# Weighing antibody substitutions against a gamma-butyrobetaine hydroxylase-like domain

The target is a gamma-butyrobetaine hydroxylase-like N-terminal domain-containing protein from Burkholderiaceae.

Target sequence: MNVPDSVAIDAVSGTLSMRWPDGSAAQLPSAGLRAACLCAGCRKLKLDGLWSLSRADVKLLDARPTGYGLQLVFDDGHERGIFPWVYLERMAKGELD

Starting antibody Fv, numbered sequentially along each chain: VH: QVQLVQSGAEVKKPGSSVKVSCKASGYTSTNYFDSWVRQAPGQGLEYLGYIMPLFDSTNYNEKFKGRVTITADKSTSTAYMELSSLRSEDTAVYYCARLEIDGGGDPYTFVWGQGTMVTVSS VL: DVVMTQSPLSLPVTLGQPASISCRSSQSLLNSVSEPDQNWFQQRPGQSPRRLIYKVSNRDSGVPDRFSGSGSGTDFTLKISRVEAEDVGVYYCMQILGDLFTFGQGTKLEIK

In silico complex, binder last:
């Protein structure tokens, strides 16, 4: 699996933009990323049927790299989600528009 | 914390296949890799590959591509590693290891199974 | 491909004395979207490996404070401030970058 060669956040929309070495690219909206969080807290709420999006206009504030993905930070105070590169790639390819 | 329990030791003849299982119990997560590492007697750790069961996504060390197959059964929380065309050089302890990713900035868990001895002899 | 090289491969140490293990990556993999996740593992005789250090310098849960990690770029070090009998085993550095896991050859620590 490829690590993107560029990652950017659009400050206005909060959209995560990624580009891979093969020339492919994706834009992932903040609310979709927030809903896709796999941290323990979000998983428990989803399993219990209690998960809901904090706000429809939640914005991605930061993307902090790790060796295997990005830690995503949202303006609702949520920062516990680490998104592996394979997950981001699958989101970009499998759930596009 | 998750615990990984592997299937028992196996003795195999050259040219055959072995399939080792790794069952997870305890806390469950969807954000994880189940990886496989082996250790020949007196040797270091050698990475074979991984599966992310949520995505049915696999990656293999090029050295073993074509001979190794890693699968998972999400309903039983069990991962499998199959190695075909066995040789005496494949005699090793085979470990599963899970990288569970939980929360931003906090330590993620990285746990190992107890190991499965596979002996390949004529 | 990235190669992780450990030094020394064999490390006899007197009980109570410090020990130091080096690990070098064949190349730095830093870029704008990723940083290497450099780890240290301990394998006691007859046991599965156990993580000691993650992300260069962070001790895993339950790891004694006599273990410390440091380094940057391509050079990383594991130190044990006072070696105890229970520290006998093989120590591995490991790097995660993307979906690639790369181990060093191991350093066998023994009490002399």
């Amino acid at each position: 699996m490829n690590v993107p060669d560029s990652v950017a956040i659009d400050a206005v929309s909060g959209t995560l933009s990624m580009r891979w070495p093969d020339g492919s690219a994706a834009q992932l909206p903040s609310a979709g990323l927030r809903a896709a969080c796999l941290c323990a807290g979000c998983r428990k709420l989803k399993l219990d049927g209690l998960w809901s999006l904090s706000r429809a206009d939640v914005k991605l504030l930061d993307a902090r790299p790790t060796g295997y993905g990005l830690q995503l930070v949202f303006d609702d105070g949520h920062e516990r989600g680490i998104f592996p590169w394979v997950y981001l790639e699958r989101m970009a390819k499998g759930e596009l528009d | 914390q998750v615990q990984l329990v592997q299937s028992g030791a196996e003795v195999k003849k050259p040219g055959s296949s072995v399939k080792v299982s790794c069952k997870a119990s305890g806390y469950t997560s969807t954000n994880y890799f189940d990886s496989w590492v082996r250790q020949a007697p007196g040797q270091g750790l050698e990475y074979l590959g991984y599966i992310m069961p949520l995505f049915d996504s696999t990656n293999y060390n090029e050295k073993f591509k074509g001979r190794v197959t890693i699968t998972a059964d999400k309903s039983t929380s069990t991962a499998y590693m199959e190695l075909s065309s066995l040789r005496s050089e494949d005699t090793a302890v085979y470990y599963c290891a899970r990288l569970e990713i939980d929360g931003g900035g906090d330590p993620y868990t990285f746990v190992w199974g107890q190991g499965t001895m596979v002996t390949v002899s004529s | 491909d990235v190669v992780m090289t450990q030094s020394p491969l064999s490390l006899p140490v007197t009980l109570g004395q410090p020990a130091s293990i080096s690990c070098r990556s064949s190349q730095s993999l830093l870029n704008s979207v990723s940083e290497p996740d450099q780890n240290w593992f301990q394998q006691r005789p007859g046991q599965s490996p156990r993580r000691l250090i993650y992300k260069v310098s962070n001790r895993d849960s339950g790891v004694p404070d006599r273990f410390s990690g440091s380094g940057s770029g391509t050079d990383f070090t594991l130190k044990i401030s006072r070696v105890e009998a229970e520290d006998v085993g093989v120590y591995y550095c490991m790097q995660i970058l993307g979906d690639l896991f790369t181990f060093g050859q191991g350093t066998k620590l023994e009490i002399k």

All structures and binding outcomes here are predictions, with no experiment behind them.

## 1. Light Ile96

Light Ile96, in CDR-L3, rests against the target's Tyr68. Is it true that threonine in its place would leave binding unaffected?

Yes, predicted binding is essentially unaffected, and the starting design stays. Threonine only grazes target Gly67 and Tyr68, but heavy Phe33 now meets that tyrosine, perhaps compensating.

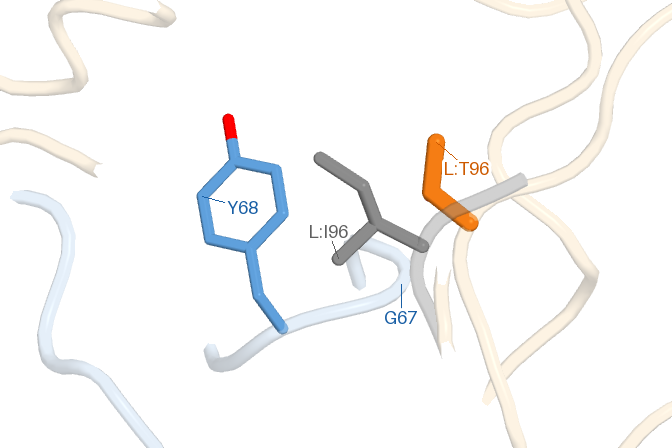
Threonine (orange) in place of light Ile96 (gray), with target Gly67 and Tyr68 (blue). Throughout, dashed lines are the polar contacts of just the one model drawn; the description keeps to bonds found in a majority of the models.

## 2. Heavy Asn31

Heavy Asn31, in CDR-H1, touches the target's Leu38 and Pro84 and hydrogen-bonds to its Ile82 backbone. Does leucine in its place reduce affinity?

No, it raises predicted affinity greatly, making this the best design so far. Leucine gives up the hydrogen bond but still lies against Leu38 and Pro84. That nonpolar patch probably suits a hydrocarbon better than an amide, which is costly to strip of water.

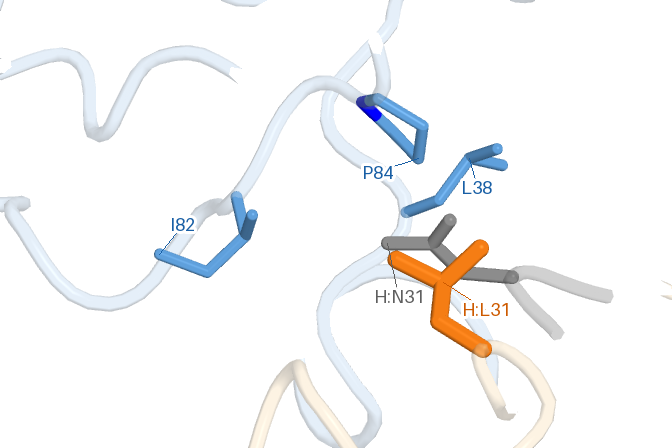
Leucine in place of heavy Asn31, with target Leu38, Ile82 and Pro84.

## 3. Heavy Phe55

Heavy Phe55, in CDR-H2, nestles among target Pro84, Val86, Tyr87 and Arg90, its backbone hydrogen-bonding to that arginine. What is your call on tyrosine in its place: keep, cut, or indifferent?

Cut; predicted binding worsens sharply. The binder shifts, and the ring reaches target Leu38 but no longer presses on Val86 or Arg90, although the backbone bond survives. The added hydroxyl may not fit the original arrangement.

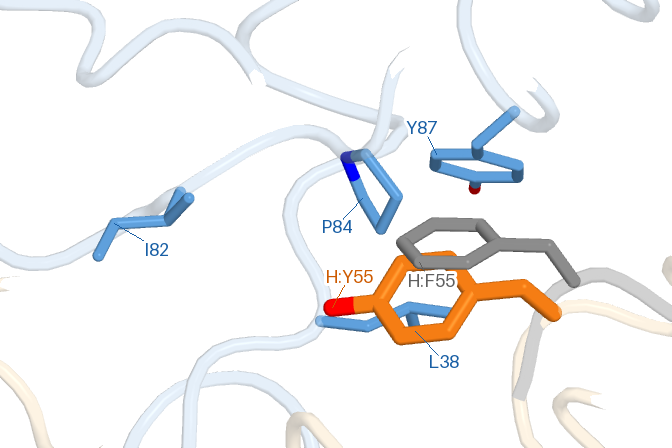
Tyrosine in place of heavy Phe55, the old binder overlaid on the new pose, with target Leu38, Ile82, Pro84 and Tyr87.

## 4. Heavy Phe55 again

Is asparagine in place of heavy Phe55, against that same largely nonpolar patch, expected to increase affinity?

No; a large decrease is expected, so phenylalanine stays. Asparagine scarcely reaches target Tyr87 and Arg90. A small polar group apparently cannot replace the ring's broad hydrophobic contact.

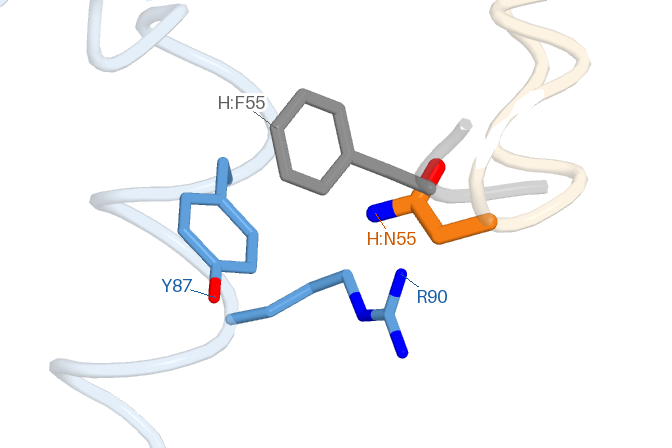
Asparagine in place of heavy Phe55, the old binder overlaid on the new pose, with target Tyr87 and Arg90.

## 5. Heavy Tyr108 and light Glu35

Heavy Tyr108, in CDR-H3, skims target Tyr68. Light Glu35, in CDR-L1, touches target Pro65 and shares a backbone hydrogen bond with Gly67. Would threonine in place of Tyr108 and aspartate in place of Glu35 leave binding unaffected?

No, predicted binding rises, and both carry forward. Each smaller residue only brushes the target, while heavy Gly104 gains a backbone bond with target Arg80. CDR-H3 may settle better, but neither substitution can take the credit alone.

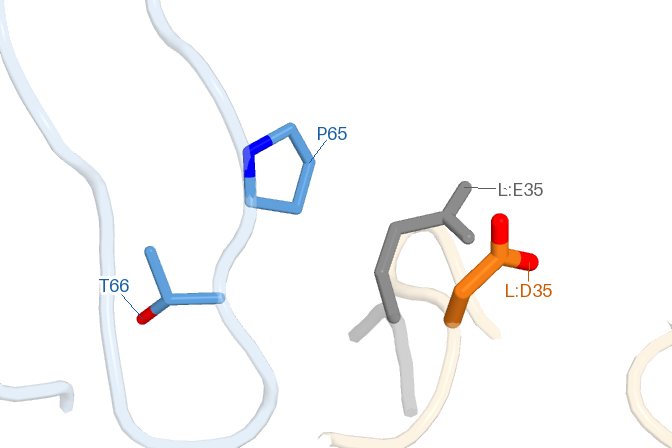
Aspartate in place of light Glu35, with target Pro65 and Thr66.

## 6. Heavy Asp102

Heavy Asp102, in CDR-H3, bonds backbone to backbone with target Ala40. Does methionine in its place reduce affinity?

No, predicted affinity stays about level, and aspartate is retained. Methionine finds no lasting contact, while light Asn31 gains a hydrogen bond to the backbone of target Asp5. The Ala40 bond seems replaceable.

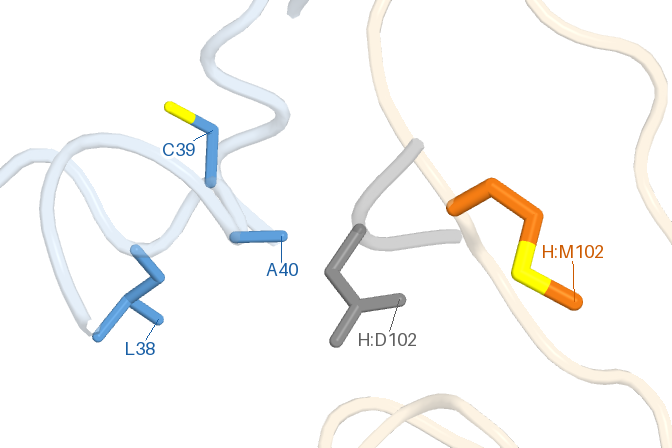
Methionine in place of heavy Asp102, with target Leu38, Cys39 and Ala40.

## 7. Heavy Ile101 and light Ser34

Heavy Ile101, in CDR-H3, leans on target Tyr68 and Ile82, and light Ser34, in CDR-L1, hydrogen-bonds to the target's Gly67 backbone. Take leucine in place of Ile101 with glycine in place of Ser34: keep, cut, or indifferent?

Cut; modelled binding is far worse. Leucine holds only Tyr68, glycine loses the hydrogen bond, and CDR-H3 loses backbone bonds to target Ala40 and Arg80. Moving the side chain's branch point may disturb that loop, though this candidate cannot separate the two substitutions.

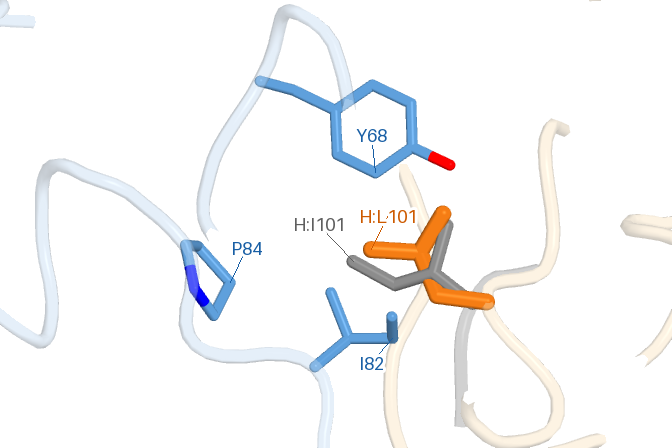
Leucine in place of heavy Ile101, with target Tyr68, Ile82 and Pro84.

## 8. Light Ser34 and light Leu100

Now pair glycine in place of light Ser34, the partner of target Gly67, with histidine in place of light Leu100, a CDR-L3 residue that grazes target Met1. Is affinity expected to increase?

No; little change is expected, and neither is adopted. Glycine just brushes target Pro65, and histidine makes no stable contact. Unless histidine masks a loss, the serine is dispensable, which points to heavy Leu101 as the previous candidate's problem.

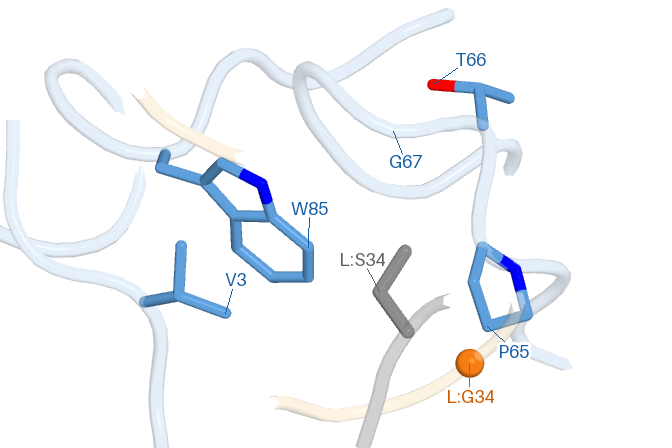
Glycine in place of light Ser34, with target Pro65, Thr66 and Gly67.

## 9. Heavy Thr30 and light Asp35

Heavy Thr30, in CDR-H1, touches and hydrogen-bonds to target Arg43, while light Asp35 hardly reaches target Thr66 and Gly67. Is it true that tyrosine in place of each would leave binding unaffected?

Yes, computed binding is about the same, so neither is kept. Heavy Tyr30 lies against Arg43 without the hydrogen bond, while light Tyr35 meets target Pro65 and bonds backbone to backbone with Gly67. Loss and gain may cancel.

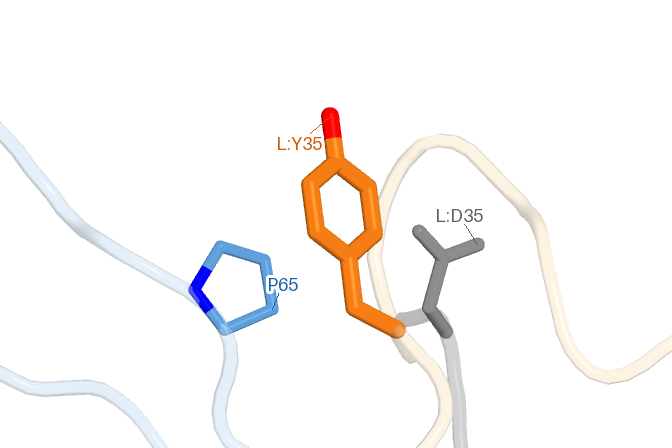
Tyrosine in place of light Asp35, with target Pro65.

## 10. Heavy Thr30

Does aspartate in place of heavy Thr30, the hydrogen-bonding partner of target Arg43, reduce affinity?

No, it raises predicted affinity and becomes part of the best design so far. Aspartate stays against this helical arginine and forms a salt bridge with it. The charge pairing probably outweighs contacts lost elsewhere, including that of heavy Ile101 with target Ile82.

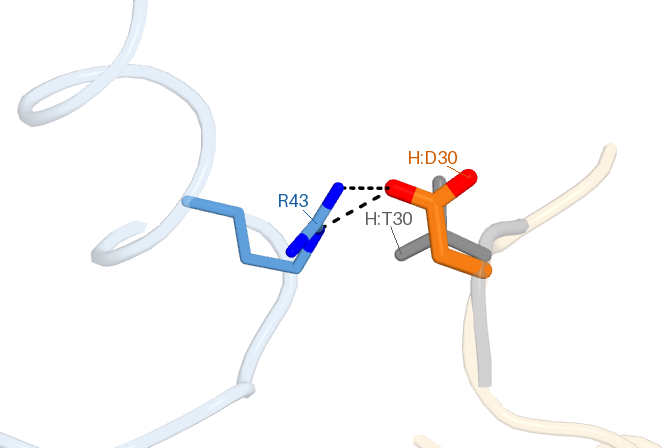
Aspartate in place of heavy Thr30, with target Arg43.

## 11. Light Asp37

Light Asp37, in CDR-L1, sits against target Tyr68. What is your call on glutamate in its place: keep, cut, or indifferent?

Cut; predicted binding worsens. Glutamate trades the close fit against Tyr68 for a hydrogen bond to it. That bond may not repay the cost of accommodating a longer, more flexible side chain.

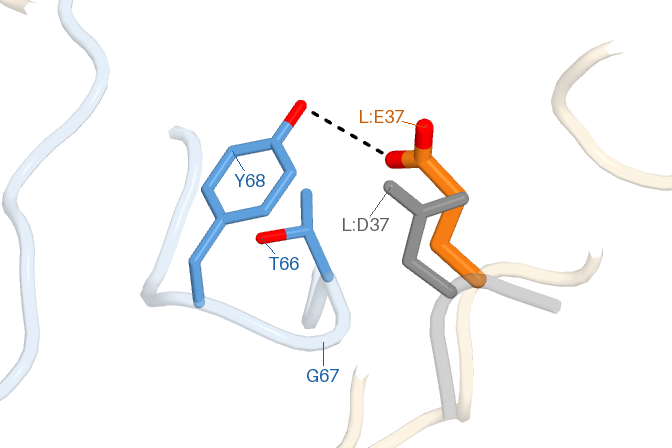
Glutamate in place of light Asp37, with target Thr66, Gly67 and Tyr68.

## 12. Heavy Gly104

Heavy Gly104, in CDR-H3, shares a backbone hydrogen bond with target Arg80. Is glutamate in its place expected to increase affinity?

No; a decrease is expected, so glycine stays. Despite its opposite charge, glutamate only skims Arg80. The backbone bond disappears, along with heavy Asp106's salt bridge to that arginine. The loop may need a shape that glycine adopts most easily.

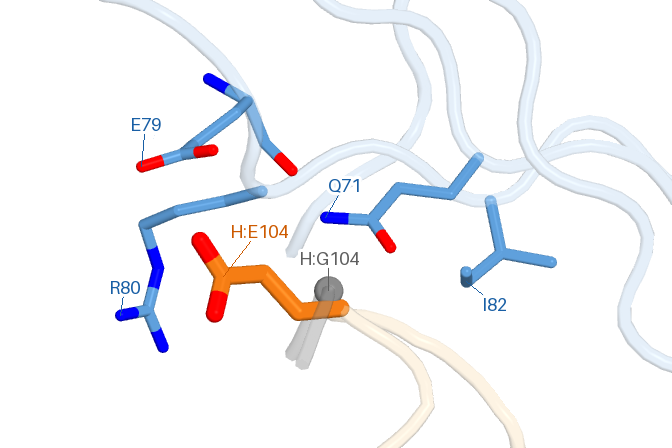
Glutamate in place of heavy Gly104, with target Gln71, Glu79, Arg80 and Ile82.

## 13. Heavy Asp106

Would glutamate in place of heavy Asp106, which forms that salt bridge with target Arg80, leave binding unaffected?

No, predicted binding drops, and aspartate stays. Glutamate keeps the bridge and even rests against the arginine, so the contacts do not explain the decline.

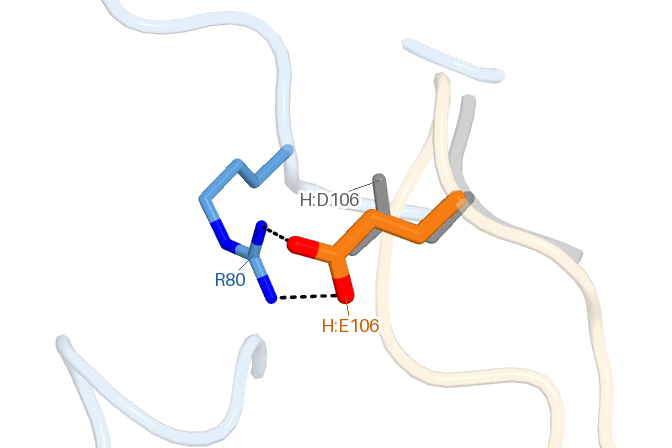
Glutamate in place of heavy Asp106, with target Arg80.

## 14. Heavy Ile101 and heavy Asp106

Heavy Ile101 now touches only target Tyr68, and heavy Asp106 pairs with target Arg80. Does tyrosine in place of Ile101, with glutamate in place of Asp106, reduce affinity?

Yes, it reduces modelled affinity, and the pair is dropped. Tyrosine spreads across target Tyr68, Ile82 and Pro84, but glutamate has no lasting contact. Since glutamate is unfavorable alone, tyrosine's own effect is unclear; its wider reach does not rescue the pair.

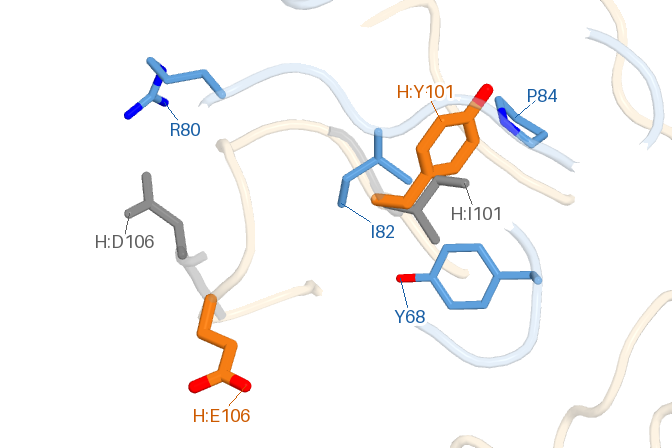
Tyrosine in place of heavy Ile101 and glutamate in place of heavy Asp106, with target Tyr68, Arg80, Ile82 and Pro84.

## 15. Heavy Ile101 and light Asp99

Light Asp99, in CDR-L3, touches target Asn2 and bonds to it through its own backbone. Take serine in its place, with valine in place of heavy Ile101 beside target Tyr68: keep, cut, or indifferent?

Cut; predicted binding worsens. Valine still meets Tyr68, while serine touches target Met1 and shares a backbone bond with Gly67. Heavy Asp106 loses its salt bridge, a plausible cause that cannot be pinned on either substitution.

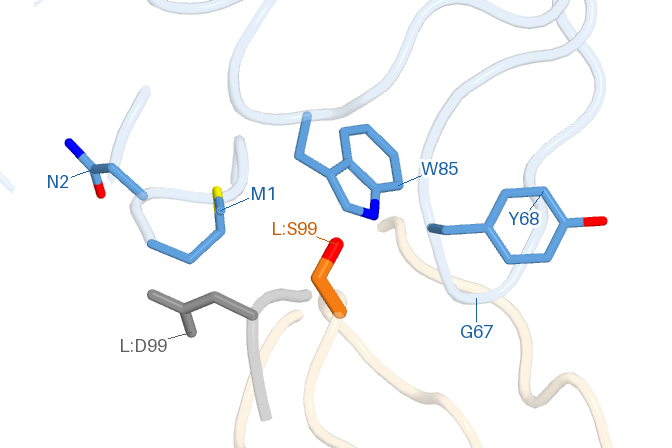
Serine in place of light Asp99, with target Met1, Asn2 and Gly67.

## 16. Heavy Gly104 again

Is glutamine in place of heavy Gly104, the backbone partner of target Arg80, expected to increase affinity?

No; a large decrease is expected, and glycine remains. This candidate cannot be placed reliably on the target, so its contacts are unknown. With charged and neutral replacements both faring poorly, the trouble may be having a side chain here at all.

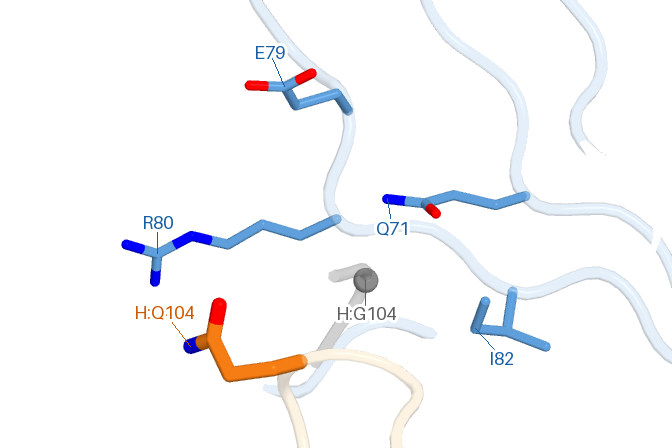
Glutamine in place of heavy Gly104, with target Gln71, Glu79, Arg80 and Ile82.

## 17. Heavy Asp30 and heavy Asp106

Heavy Asp30 and Asp106 form salt bridges with target Arg43 and Arg80, respectively. Is it true that glycine in place of Asp30 and phenylalanine in place of Asp106 would leave binding unaffected?

No, predicted binding drops, and neither is kept. Glycine hardly reaches Arg43, and phenylalanine lies against Arg80 with no charge to offer. Losing both bridges is the likely cause, though their shares are unknown.

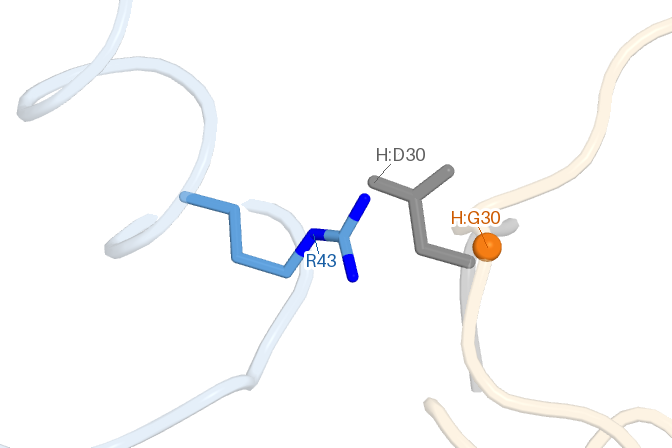
Glycine in place of heavy Asp30, with target Arg43.

## What the predictions favor

The best design overall is candidate 10, predicted to bind far better than the start, with a confidently modelled interface. It carries heavy Asp30, Leu31 and Thr108, and light Asp35.

Its sequence: VH: QVQLVQSGAEVKKPGSSVKVSCKASGYTSDLYFDSWVRQAPGQGLEYLGYIMPLFDSTNYNEKFKGRVTITADKSTSTAYMELSSLRSEDTAVYYCARLEIDGGGDPTTFVWGQGTMVTVSS VL: DVVMTQSPLSLPVTLGQPASISCRSSQSLLNSVSDPDQNWFQQRPGQSPRRLIYKVSNRDSGVPDRFSGSGSGTDFTLKISRVEAEDVGVYYCMQILGDLFTFGQGTKLEIK

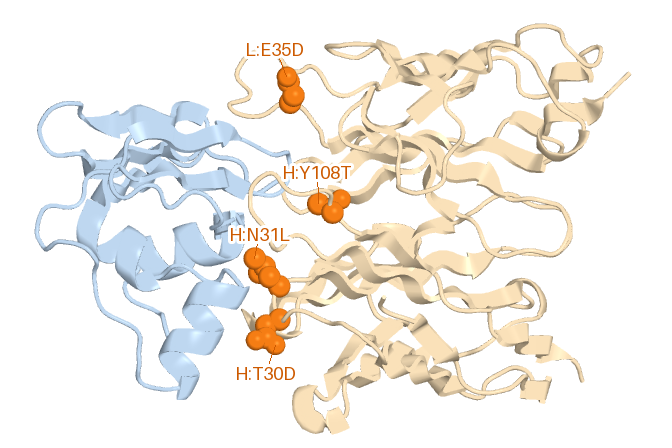
The final complex, with the target pale blue, the binder pale orange and side chains that differ from the start as orange spheres.

So what does this target want? Around its Leu38, Ile82 and Pro84 and the adjoining helix, the predictions favor nonpolar side chains: leucine at heavy 31 and phenylalanine at heavy 55. For its Arg43 and Arg80, they favor aspartates at heavy 30 and 106, with glycine at heavy 104 supplying a backbone bond. Beside its Tyr68, they favor aspartate at light 37 and isoleucine at heavy 101, although the latter is only varied in paired substitutions.

The predictions tolerate the substitutions tried at light 96 and heavy 102. They argue against polar groups at heavy 55, side chains at heavy 104, and lengthening the aspartates at heavy 106 or light 37, even when the longer residue offers a new contact.